Target, a hydantoin racemase from Actinomycetes: MNTPPTRILYQSFTDPAVHQPYLKRLEAYLAEIAAPGVVYEVRGISPADTQLGRLSELRCGVQSVEGIVAAEAEGFDAVLVGHFQDACLYEARTAVDIPVIGHGEASMLQACMLGGRIGLVTLDPVYLPWHREQIARYGLSSRVVDVRAFRLTPDQAVSAYDDESAYQSIKDTFVSLASTMVQESGVDVVMSAGGLFALLSADDHVEVPGALVANPTLLAVRQAEASVAISRAMGTPVSRGGTFARATQQAVDELLTLVKGTR

Starting binder, a 116-residue nanobody (VHH): EVQLVESGGGLVQAGGSLRLSCAASGSIFSESIVGWYRQAPGKQRVVVASITKNGYIYYSNSVKGRFTISRDNAKNTVYLQMNSLKPEDTAVYYCWLKRGVGRDYWGQGTQVTVSS

The predicted pose of the binder on its target:
């Protein structure tokens, strides 16, 4: 019997038409850190999430659900939603019978095993209310205790991949914000609320006195791999008895028709 | 335990048609995603088309519009109608079945050869 590798889709909210250098770096990183027998495939969306706010998160999340349904049909063993805001995470779980892992949910839950008080550094203050809602939704208000912002756009963060001076400035800001959270909020684990800085700093030893600097992408990747193993052992990816009750096929078809109609 | 038996492969001229069938033993067919992969010489096995237990259909871009997948749960059988065949479609075609988080099941493969 052939035993093909475990296939995990990394669903990025970036645009393959314009973000190929970032996507190539992400593919290389995932290949480097993948557990033995696991293969990642990265897909983006078009247009990318270049607008900040709730409507953009909704549109991108709905496109992500389409990609997740397709990934199940293609035989992927799991999907990691590679977007810290976890747009449409719960909805996607109702639509498929494979594990769907949220970058934000998974990294925050995993961070709770690394320290008592977690701090987040997000790209822009516009995300602060969204992250506070995520923290409350996941029951983590006593564990993820501080959220600060870089004041960066995604394009500024990506431009630093080829600009050492820009990277050092971003790193200094991260360390400054993290040190403030250690001093003011007793944070002992800090991480970026997203994959952009995590990938940018993956080959660096970013240190913050008094706190572990965690890599949220690494944490989410490990959880996706663990979730494949756990779901295989239990025979199901999630409970269907409540929050993740299985959507009817009509509900799924209606969503997919709407998405295809806008293309 | 599931066994998958393909039929319908063969040699055909470009522009022609073939219909593949795959009969599954056992009781999990109706709860499974079923479909077809293919493997060209020297290349990786890749998905061609699939249909989920709920009726969602996937086609790879290379076959969309030319191939049609269907399933008959009463007969535990999945079909692939292949029209407008091209030499690039030459491959061993494998029937494939997967139930949710469960294991994959594979047929032995059937050769499809498209001559130019």
């Amino acid at each position: 019997m052939n035993t093909p590798p475990t296939r995990i889709l990394y669903q990025s909210f970036t645009d393959p038409a314009v973000h190929q250098p970032y996507l190539k770096r992400l593919e290389a990183y995932l290949a480097e850190i993948a557990a033995p027998g696991v293969v990642y495939e990265v897909r983006g969306i078009s247009p990318a999430d270049t607008q900040l706010g709730r409507l953009s998160e909704l549109r991108c999340g709905v496109q992500s659900v389409e990609g997740i349904v397709a990934a199940e049909a293609e035989g992927f063993d799991a999907v990691l939603v590679g977007h810290f805001q976890d747009a449409c995470l719960y909805e996607a779980r109702t639509a498929v019978d494979i594990p769907v892992i949220g970058h934000g949910e998974a990294s925050m839950l995993q961070a709770c095993m690394l320290g008592g008080r977690i701090g987040l550094v997000t790209l822009d203050p516009v995300y602060l209310p969204w992250h506070r809602e995520q923290i409350a939704r996941y029951g983590l208000s006593s564990r993820v205790v501080d959220v600060r912002a870089f004041r960066l756009t995604p394009d500024q963060a990506v431009s630093a991949y080829d600009d050492e001076s820009a990277y050092q400035s971003i790193k200094d800001t991260f360390v400054s914000l993290a040190s403030t959270m250690v001093q003011e909020s007793g944070v002992d684990v800090v991480m970026s609320a997203g994959g952009l800085f995590a990938l940018l700093s993956a080959d660096d030893h970013v240190e913050v006195p008094g706190a572990l600097v965690a890599n949220p992408t690494l944490l989410a990747v490990r959880q996706a791999e663990a979730s494949v193993a756990i779901s295989r052992a239990m025979g199901t990816p999630v409970s269907r008895g409540g929050t993740f009750a299985r959507a009817t096929q009509q509900a799924v078809d209606e969503l997919l028709t709407l998405v295809k109609g806008t293309r | 335990e599931v066994q998958l038996v393909e039929s319908g492969g063969g040699l055909v001229q470009a522009g022609g048609s073939l219909r593949l069938s795959c009969a599954a033993s056992g009781s999990i067919f109706s709860e499974s995603i079923v479909g077809w992969y293919r493997q060209a010489p020297g290349k990786q096995r890749v998905v061609v088309a699939s249909i989920t237990k709920n009726g969602y259909i996937y086609y790879s871009n290379s076959v969309k519009g030319r191939f049609t997948i269907s399933r008959d749960n009463a007969k535990n059988t999945v079909y692939l109608q292949m029209n407008s065949l091209k030499p690039e479609d030459t491959a061993v075609y494998y029937c494939w079945l997967k139930r949710g988080v469960g294991r994959d099941y594979w047929g032995q493969g059937t050769q499809v050869t498209v001559s130019s």

Residues are numbered sequentially along each chain, not by an antibody scheme. All the structures here are computed, as is every verdict on whether a change helps or harms binding; nothing is measured.

The site centres on the end of a target helix, from Val69 to Glu74, and the loop that follows it. In the starting model, the binder's CDR2 lies along this helix through Ser50, Thr52, Tyr56 and Tyr58, while its Lys53 forms a salt bridge with the target's Asp97. Ile33 of CDR1 rests on the target's Glu72, and framework Tyr37 hydrogen-bonds to the target's Arg7 and the backbone of Glu74. In CDR3, Trp96 covers the target's Gly75, Lys98 pairs with its Asp77, and Val101 leans on its Ser231 and the loop from Gly235 to Pro237.

Each round makes one or two substitutions in the best binder so far, the incumbent, and is judged against it.

## Round 1: Ser50 and Tyr56

The short version for Ser50→Tyr + Tyr56→Leu: likely much worse binding. In the incumbent, Ser50 hydrogen-bonds to the backbone of the target's Ala73, and the Tyr56 ring spreads over the target's Val69, Ala70, Ala73 and Leu256. The variant cannot be placed reliably on the target. Tyrosine may be too large for the serine's slot, and leucine may cover less of the nonpolar patch, but the two effects cannot be separated here. The starting design stays.

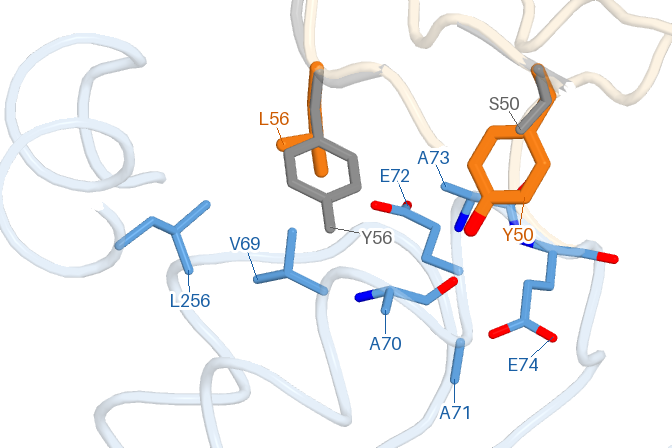
Ser50→Tyr + Tyr56→Leu laid onto the earlier pose beside target Val69 to Glu74 and Leu256, with old side chains gray, new ones orange and target residues blue. Each close-up shows one of several predicted models, with close polar atoms joined by dashes; the text counts only contacts that most of the models share.

## Round 2: Ser50

The predicted effect of Ser50→Gly on binding is strongly negative. Glycine removes the hydroxyl that reaches the backbone of the target's Ala73, and again no dependable pose emerges. Crowding cannot be the cause this time, so the hydrogen bond itself probably matters. Carbonyls at the end of a helix lack their usual partners, and a short hydroxyl side chain is well suited to satisfy one. Ser50 is kept.

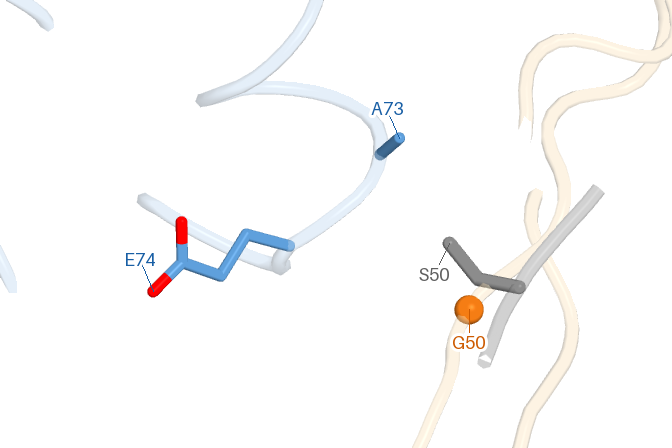
Ser50→Gly beside the target's Ala73 and Glu74.

## Round 3: Val101

As far as binding the target goes, Val101→Gly is predicted to be beneficial. Valine rests its side chain on the target's Ser231, Gly235, Thr236 and Pro237. Glycine instead uses its main chain, hydrogen-bonding to the target's Ser231 and to the backbones of Asp97 and Arg232. Removing the branched side chain seems to let CDR3 come close enough for these bonds.

The pose shifts as well. The binder's Tyr37 gives up its bond to the backbone of the target's Glu74 and joins framework Arg45 against the target's Pro4, and Arg45 also bonds to the backbone of Asn2. This variant becomes the incumbent.

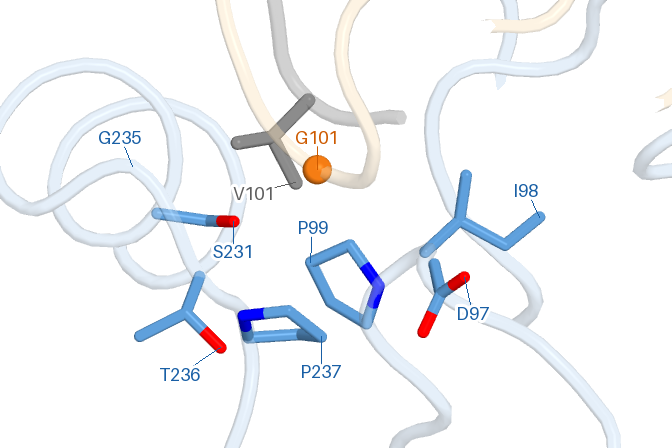
Val101→Gly among the target's Asp97 to Pro99, Ser231 and Gly235 to Pro237.

## Round 4: Tyr56

When Tyr56→Glu is introduced, the modelled complex with the target is weaker. In the shifted pose, tyrosine lies against the target's Val69, Val252, Asp253 and Leu256, and hydrogen-bonds to Asp253. Glutamate loses that packing and sets a negative charge near the same aspartate. Lost nonpolar contact and charge repulsion probably both contribute, and the tyrosine stays.

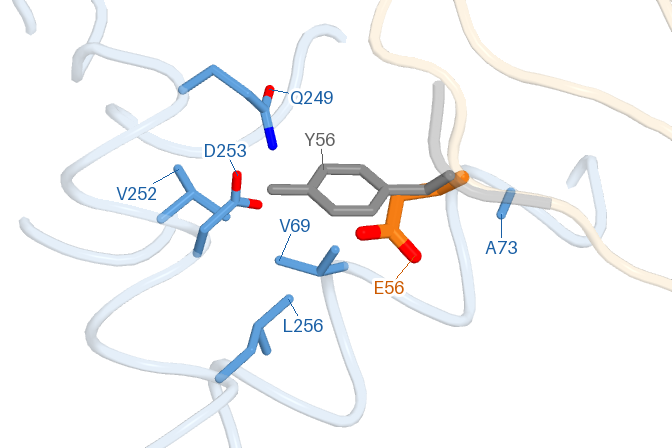
Tyr56→Glu with the target's Val69, Ala73, Val252, Asp253 and Leu256.

## Round 5: Ser50 and Gly100

For Ser50→His + Gly100→His, the short version is that binding is likely much worse. The incumbent has Ser50 bonded to the backbone of the target's Ala73, and Gly100 just grazing the target's Asp97 and its Gly235 to Pro237 loop. With both histidines, the model finds no convincing pose. Given round 2, losing the serine could be explanation enough, so we learn little about position 100. Neither substitution is kept.

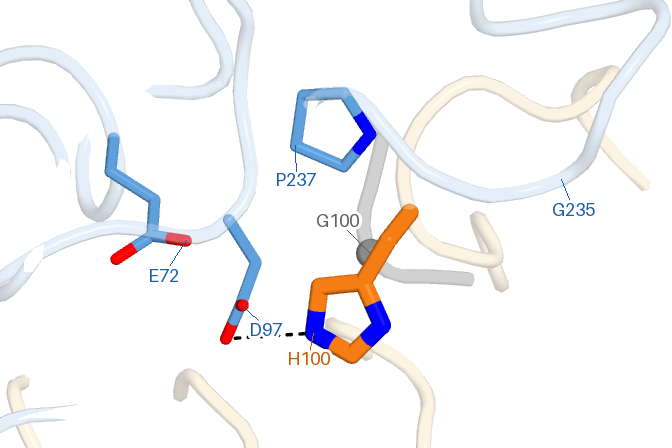
Gly100→His near the target's Glu72, Asp97, Gly235 and Pro237.

## Round 6: Gly100

The effect of Gly100→Asn on computed binding is positive. Where glycine only brushes the surface, asparagine settles against the target's Asp97, although the neighbouring binder residue, Gly101, loses its backbone bond to that aspartate. A modest, uncharged polar side chain plausibly fills spare room beside the carboxylate, and the trade appears worthwhile. Asn100 joins Gly101 in the incumbent.

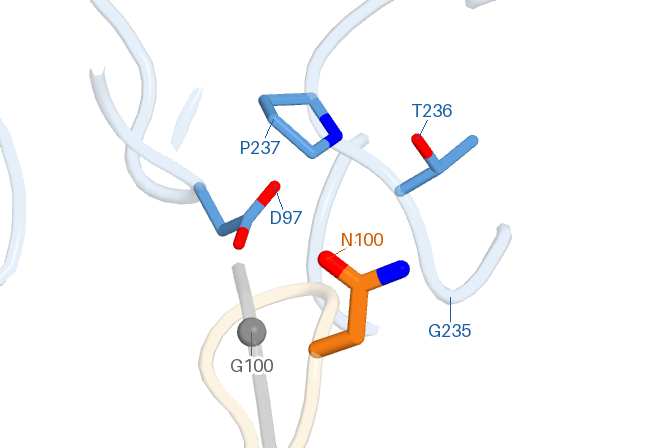
Gly100→Asn with the target's Asp97 and Gly235 to Pro237.

## Round 7: Gly101

Where binding is concerned, Gly101→Asn is expected to be highly detrimental. The glycine main chain hydrogen-bonds to the target's Ser231 and the backbone of Arg232, whereas the asparagine variant has no reliable pose. Nonpolar valine and polar asparagine both do worse than glycine, which suggests that the close backbone approach leaves little room for a side chain. Gly101 remains.

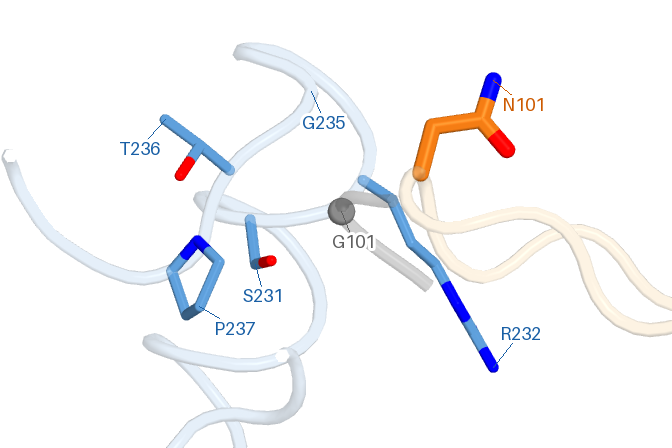
Gly101→Asn with the target's Ser231, Arg232 and Gly235 to Pro237.

## Round 8: Ser32 and Lys53

With Ser32→Gly + Lys53→Arg introduced, the complex is predicted to be tighter. Binder position 32, in CDR1, makes no lasting target contact as either residue. Arg53 keeps the lysine's salt bridge to the target's Asp97 and now also packs against the nearby target Arg246. Flat guanidinium groups can stack despite their like charges, which may be what happens here.

Elsewhere, the binder's Val47 meets the target's Glu74, and Asn54 bonds to the backbone of the target's Ala95. Tyr56 picks up the target's Ala70 while losing Val252 and its bond to Asp253. Arginine makes the visible difference, but glycine could act through the shape of CDR1, so the credit stays with the pair. Both are carried forward.

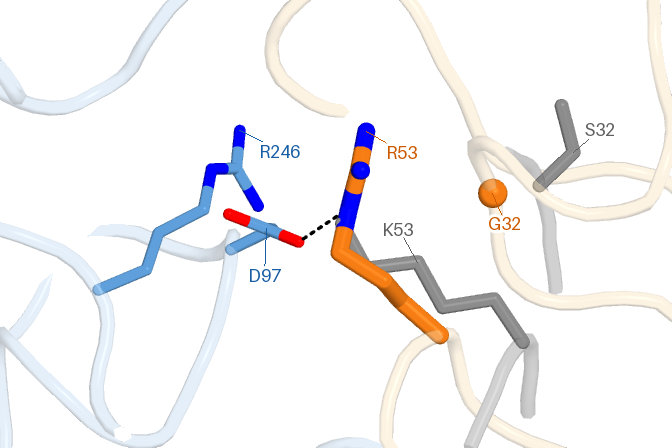
Ser32→Gly + Lys53→Arg with the target's Asp97 and Arg246.

## Round 9: Gly55

The short version for Gly55→Leu: likely little change in binding. Glycine scarcely reaches the target's Gln249. Leucine packs against it, but the binder's Asn54 loses its backbone hydrogen bond to the same glutamine. The gain and the loss may roughly cancel, and the incumbent keeps its glycine.

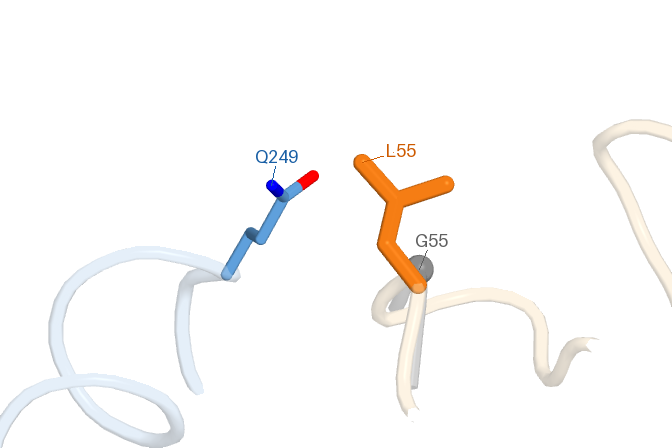
Gly55→Leu beside the target's Gln249.

## Round 10: Arg53

The modelled effect of Arg53→Glu on binding is sharply negative. Arginine pairs with the target's Asp97 and lies against its Arg246; with glutamate, no trustworthy pose is found. An acid might seem a natural partner for Arg246, but it would replace the salt bridge to Asp97 with repulsion. The aspartate appears to decide which charge belongs here, and Arg53 stays.

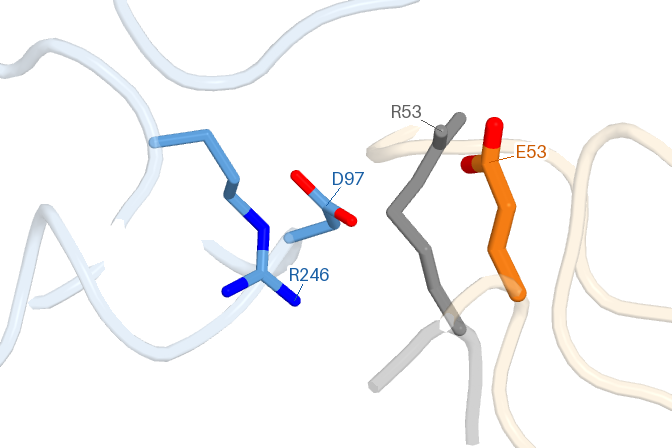
Arg53→Glu with the target's Asp97 and Arg246.

## Round 11: Tyr56 and Arg103

As far as predicted binding goes, Tyr56→Lys + Arg103→Ser is very detrimental. Of the tyrosine's target partners, Val69, Ala70, Ala73 and Leu256, lysine retains only Val69. Arg103 lies along the target's Arg232 and hydrogen-bonds to its backbone, while serine hardly reaches it.

The binder's Val47 also leaves the target's Glu74, and Asn54 trades its bond to the Ala95 backbone for altered contacts with the target's Gln249. A new salt bridge from the binder's Asp104 to the target's Arg232 evidently does not compensate. Both substitutions shed contacts, so neither can be blamed alone, and both are dropped.

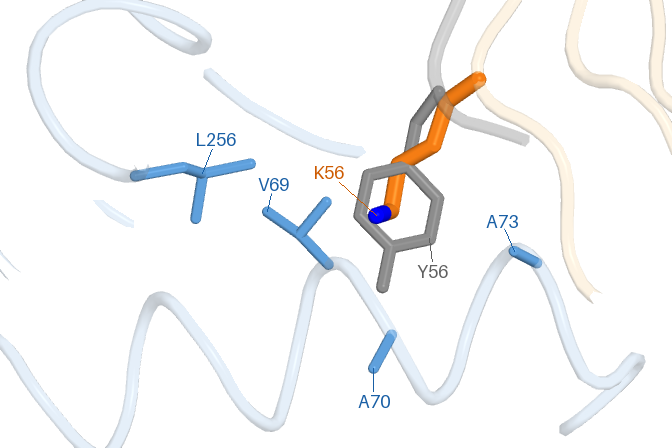
Tyr56→Lys with the target's Val69, Ala70, Ala73 and Leu256.

## Round 12: Tyr58

When Tyr58→Ser is introduced, the predicted complex is far weaker. The ring covers the target's Ala73 and Glu74 at the end of the helix, and without it the binder cannot be positioned with confidence. Serine still has a hydroxyl, so what counts is probably the tyrosine's reach and broad aromatic face. Tyr58 is retained.

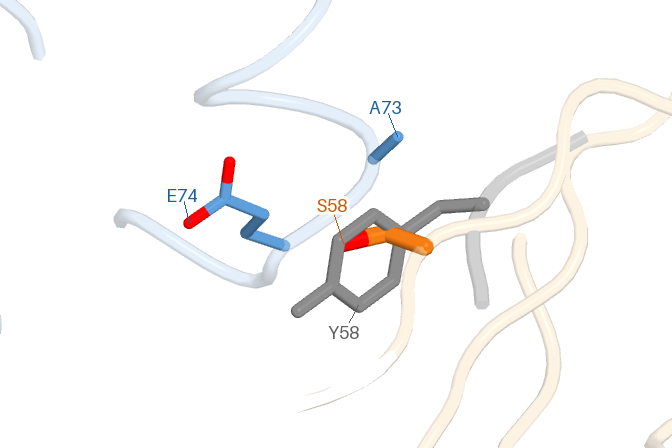
Tyr58→Ser beside the target's Ala73 and Glu74.

## Round 13: Arg53 and Tyr56

In short, Arg53→Tyr + Tyr56→Arg likely means worse binding. Tyr53 cannot form the salt bridge and only skims the target's Asp97 and Arg246. Arg56, like lysine before it, holds only Val69 of the nonpolar target patch. The binder's Asn54 gains packing on the target's Gln249 but loses its bond to Ala95, and Val47 comes off the target's Glu74. The swap preserves composition yet seems to put each chemistry opposite an unsuitable surface, though the individual costs are unknown. The incumbent stands.

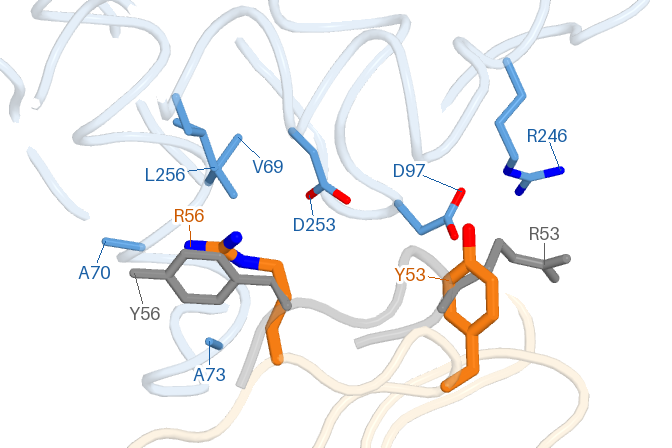
Arg53→Tyr + Tyr56→Arg with the target's Val69, Ala70, Ala73, Asp97, Arg246 and Leu256.

## Round 14: Arg103

The expected effect of Arg103→Pro on binding is strongly negative. Proline still touches the target's Arg232 but loses the hydrogen bond to its backbone. The binder's Gly101 also loses its backbone bonds to the target's Arg232 and Gly235. It regains one to the target's Asp97, and Asn100 bonds to the target's Arg246, but these apparently fall short. Proline is rigid and has no hydrogen-bond donor, so it probably disturbs the fit of the whole CDR3 tip. It is not adopted.

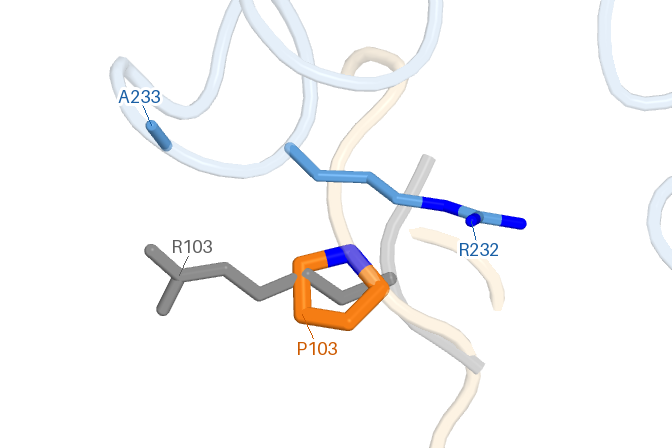
Arg103→Pro beside the target's Arg232 and Ala233.

## The final design and what the target wants

The best design is the incumbent from round 8, carrying Ser32→Gly + Lys53→Arg + Gly100→Asn + Val101→Gly. It is predicted to bind far better than the start, and its interface is modelled with confidence.

Final binder: EVQLVESGGGLVQAGGSLRLSCAASGSIFSEGIVGWYRQAPGKQRVVVASITRNGYIYYSNSVKGRFTISRDNAKNTVYLQMNSLKPEDTAVYYCWLKRNGGRDYWGQGTQVTVSS

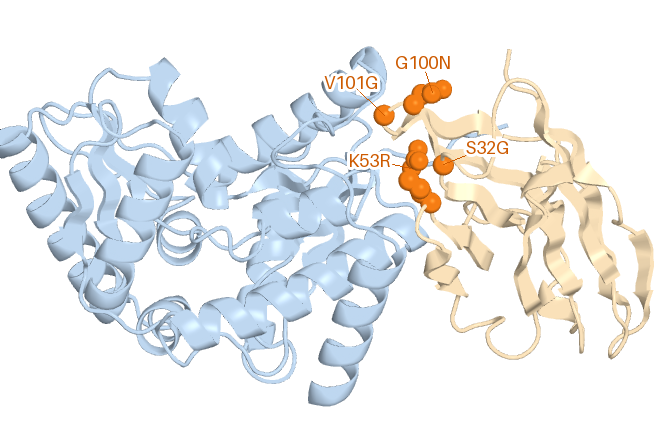
The whole final complex, with the target pale blue, the binder pale orange and side chains that differ from the start as orange spheres.

Along the target helix from Val69 to Glu74, the predictions favor a small hydrogen-bonding serine at binder position 50 and tyrosines at 56 and 58 to cover the exposed surface. Opposite the target's Asp97, they favor a positive charge at 53, with arginine in the best design. Binder Ile33, Thr52, Trp96 and Lys98, and the framework residues around the target's Pro4, also make contacts but are untested.

Around the target's Ser231, Arg232 and Gly235, the predictions favor hydrogen bonds involving the main chain, with glycine at binder position 101 and arginine at 103. Asparagine is preferred to glycine at 100, although it has no firm contact in the final model, and leucine at 55 offers no clear gain. The changes to avoid are removing Ser50 or the Tyr58 ring, or introducing an acid at 53, a charged residue at 56, a side chain at 101 or a proline at 103.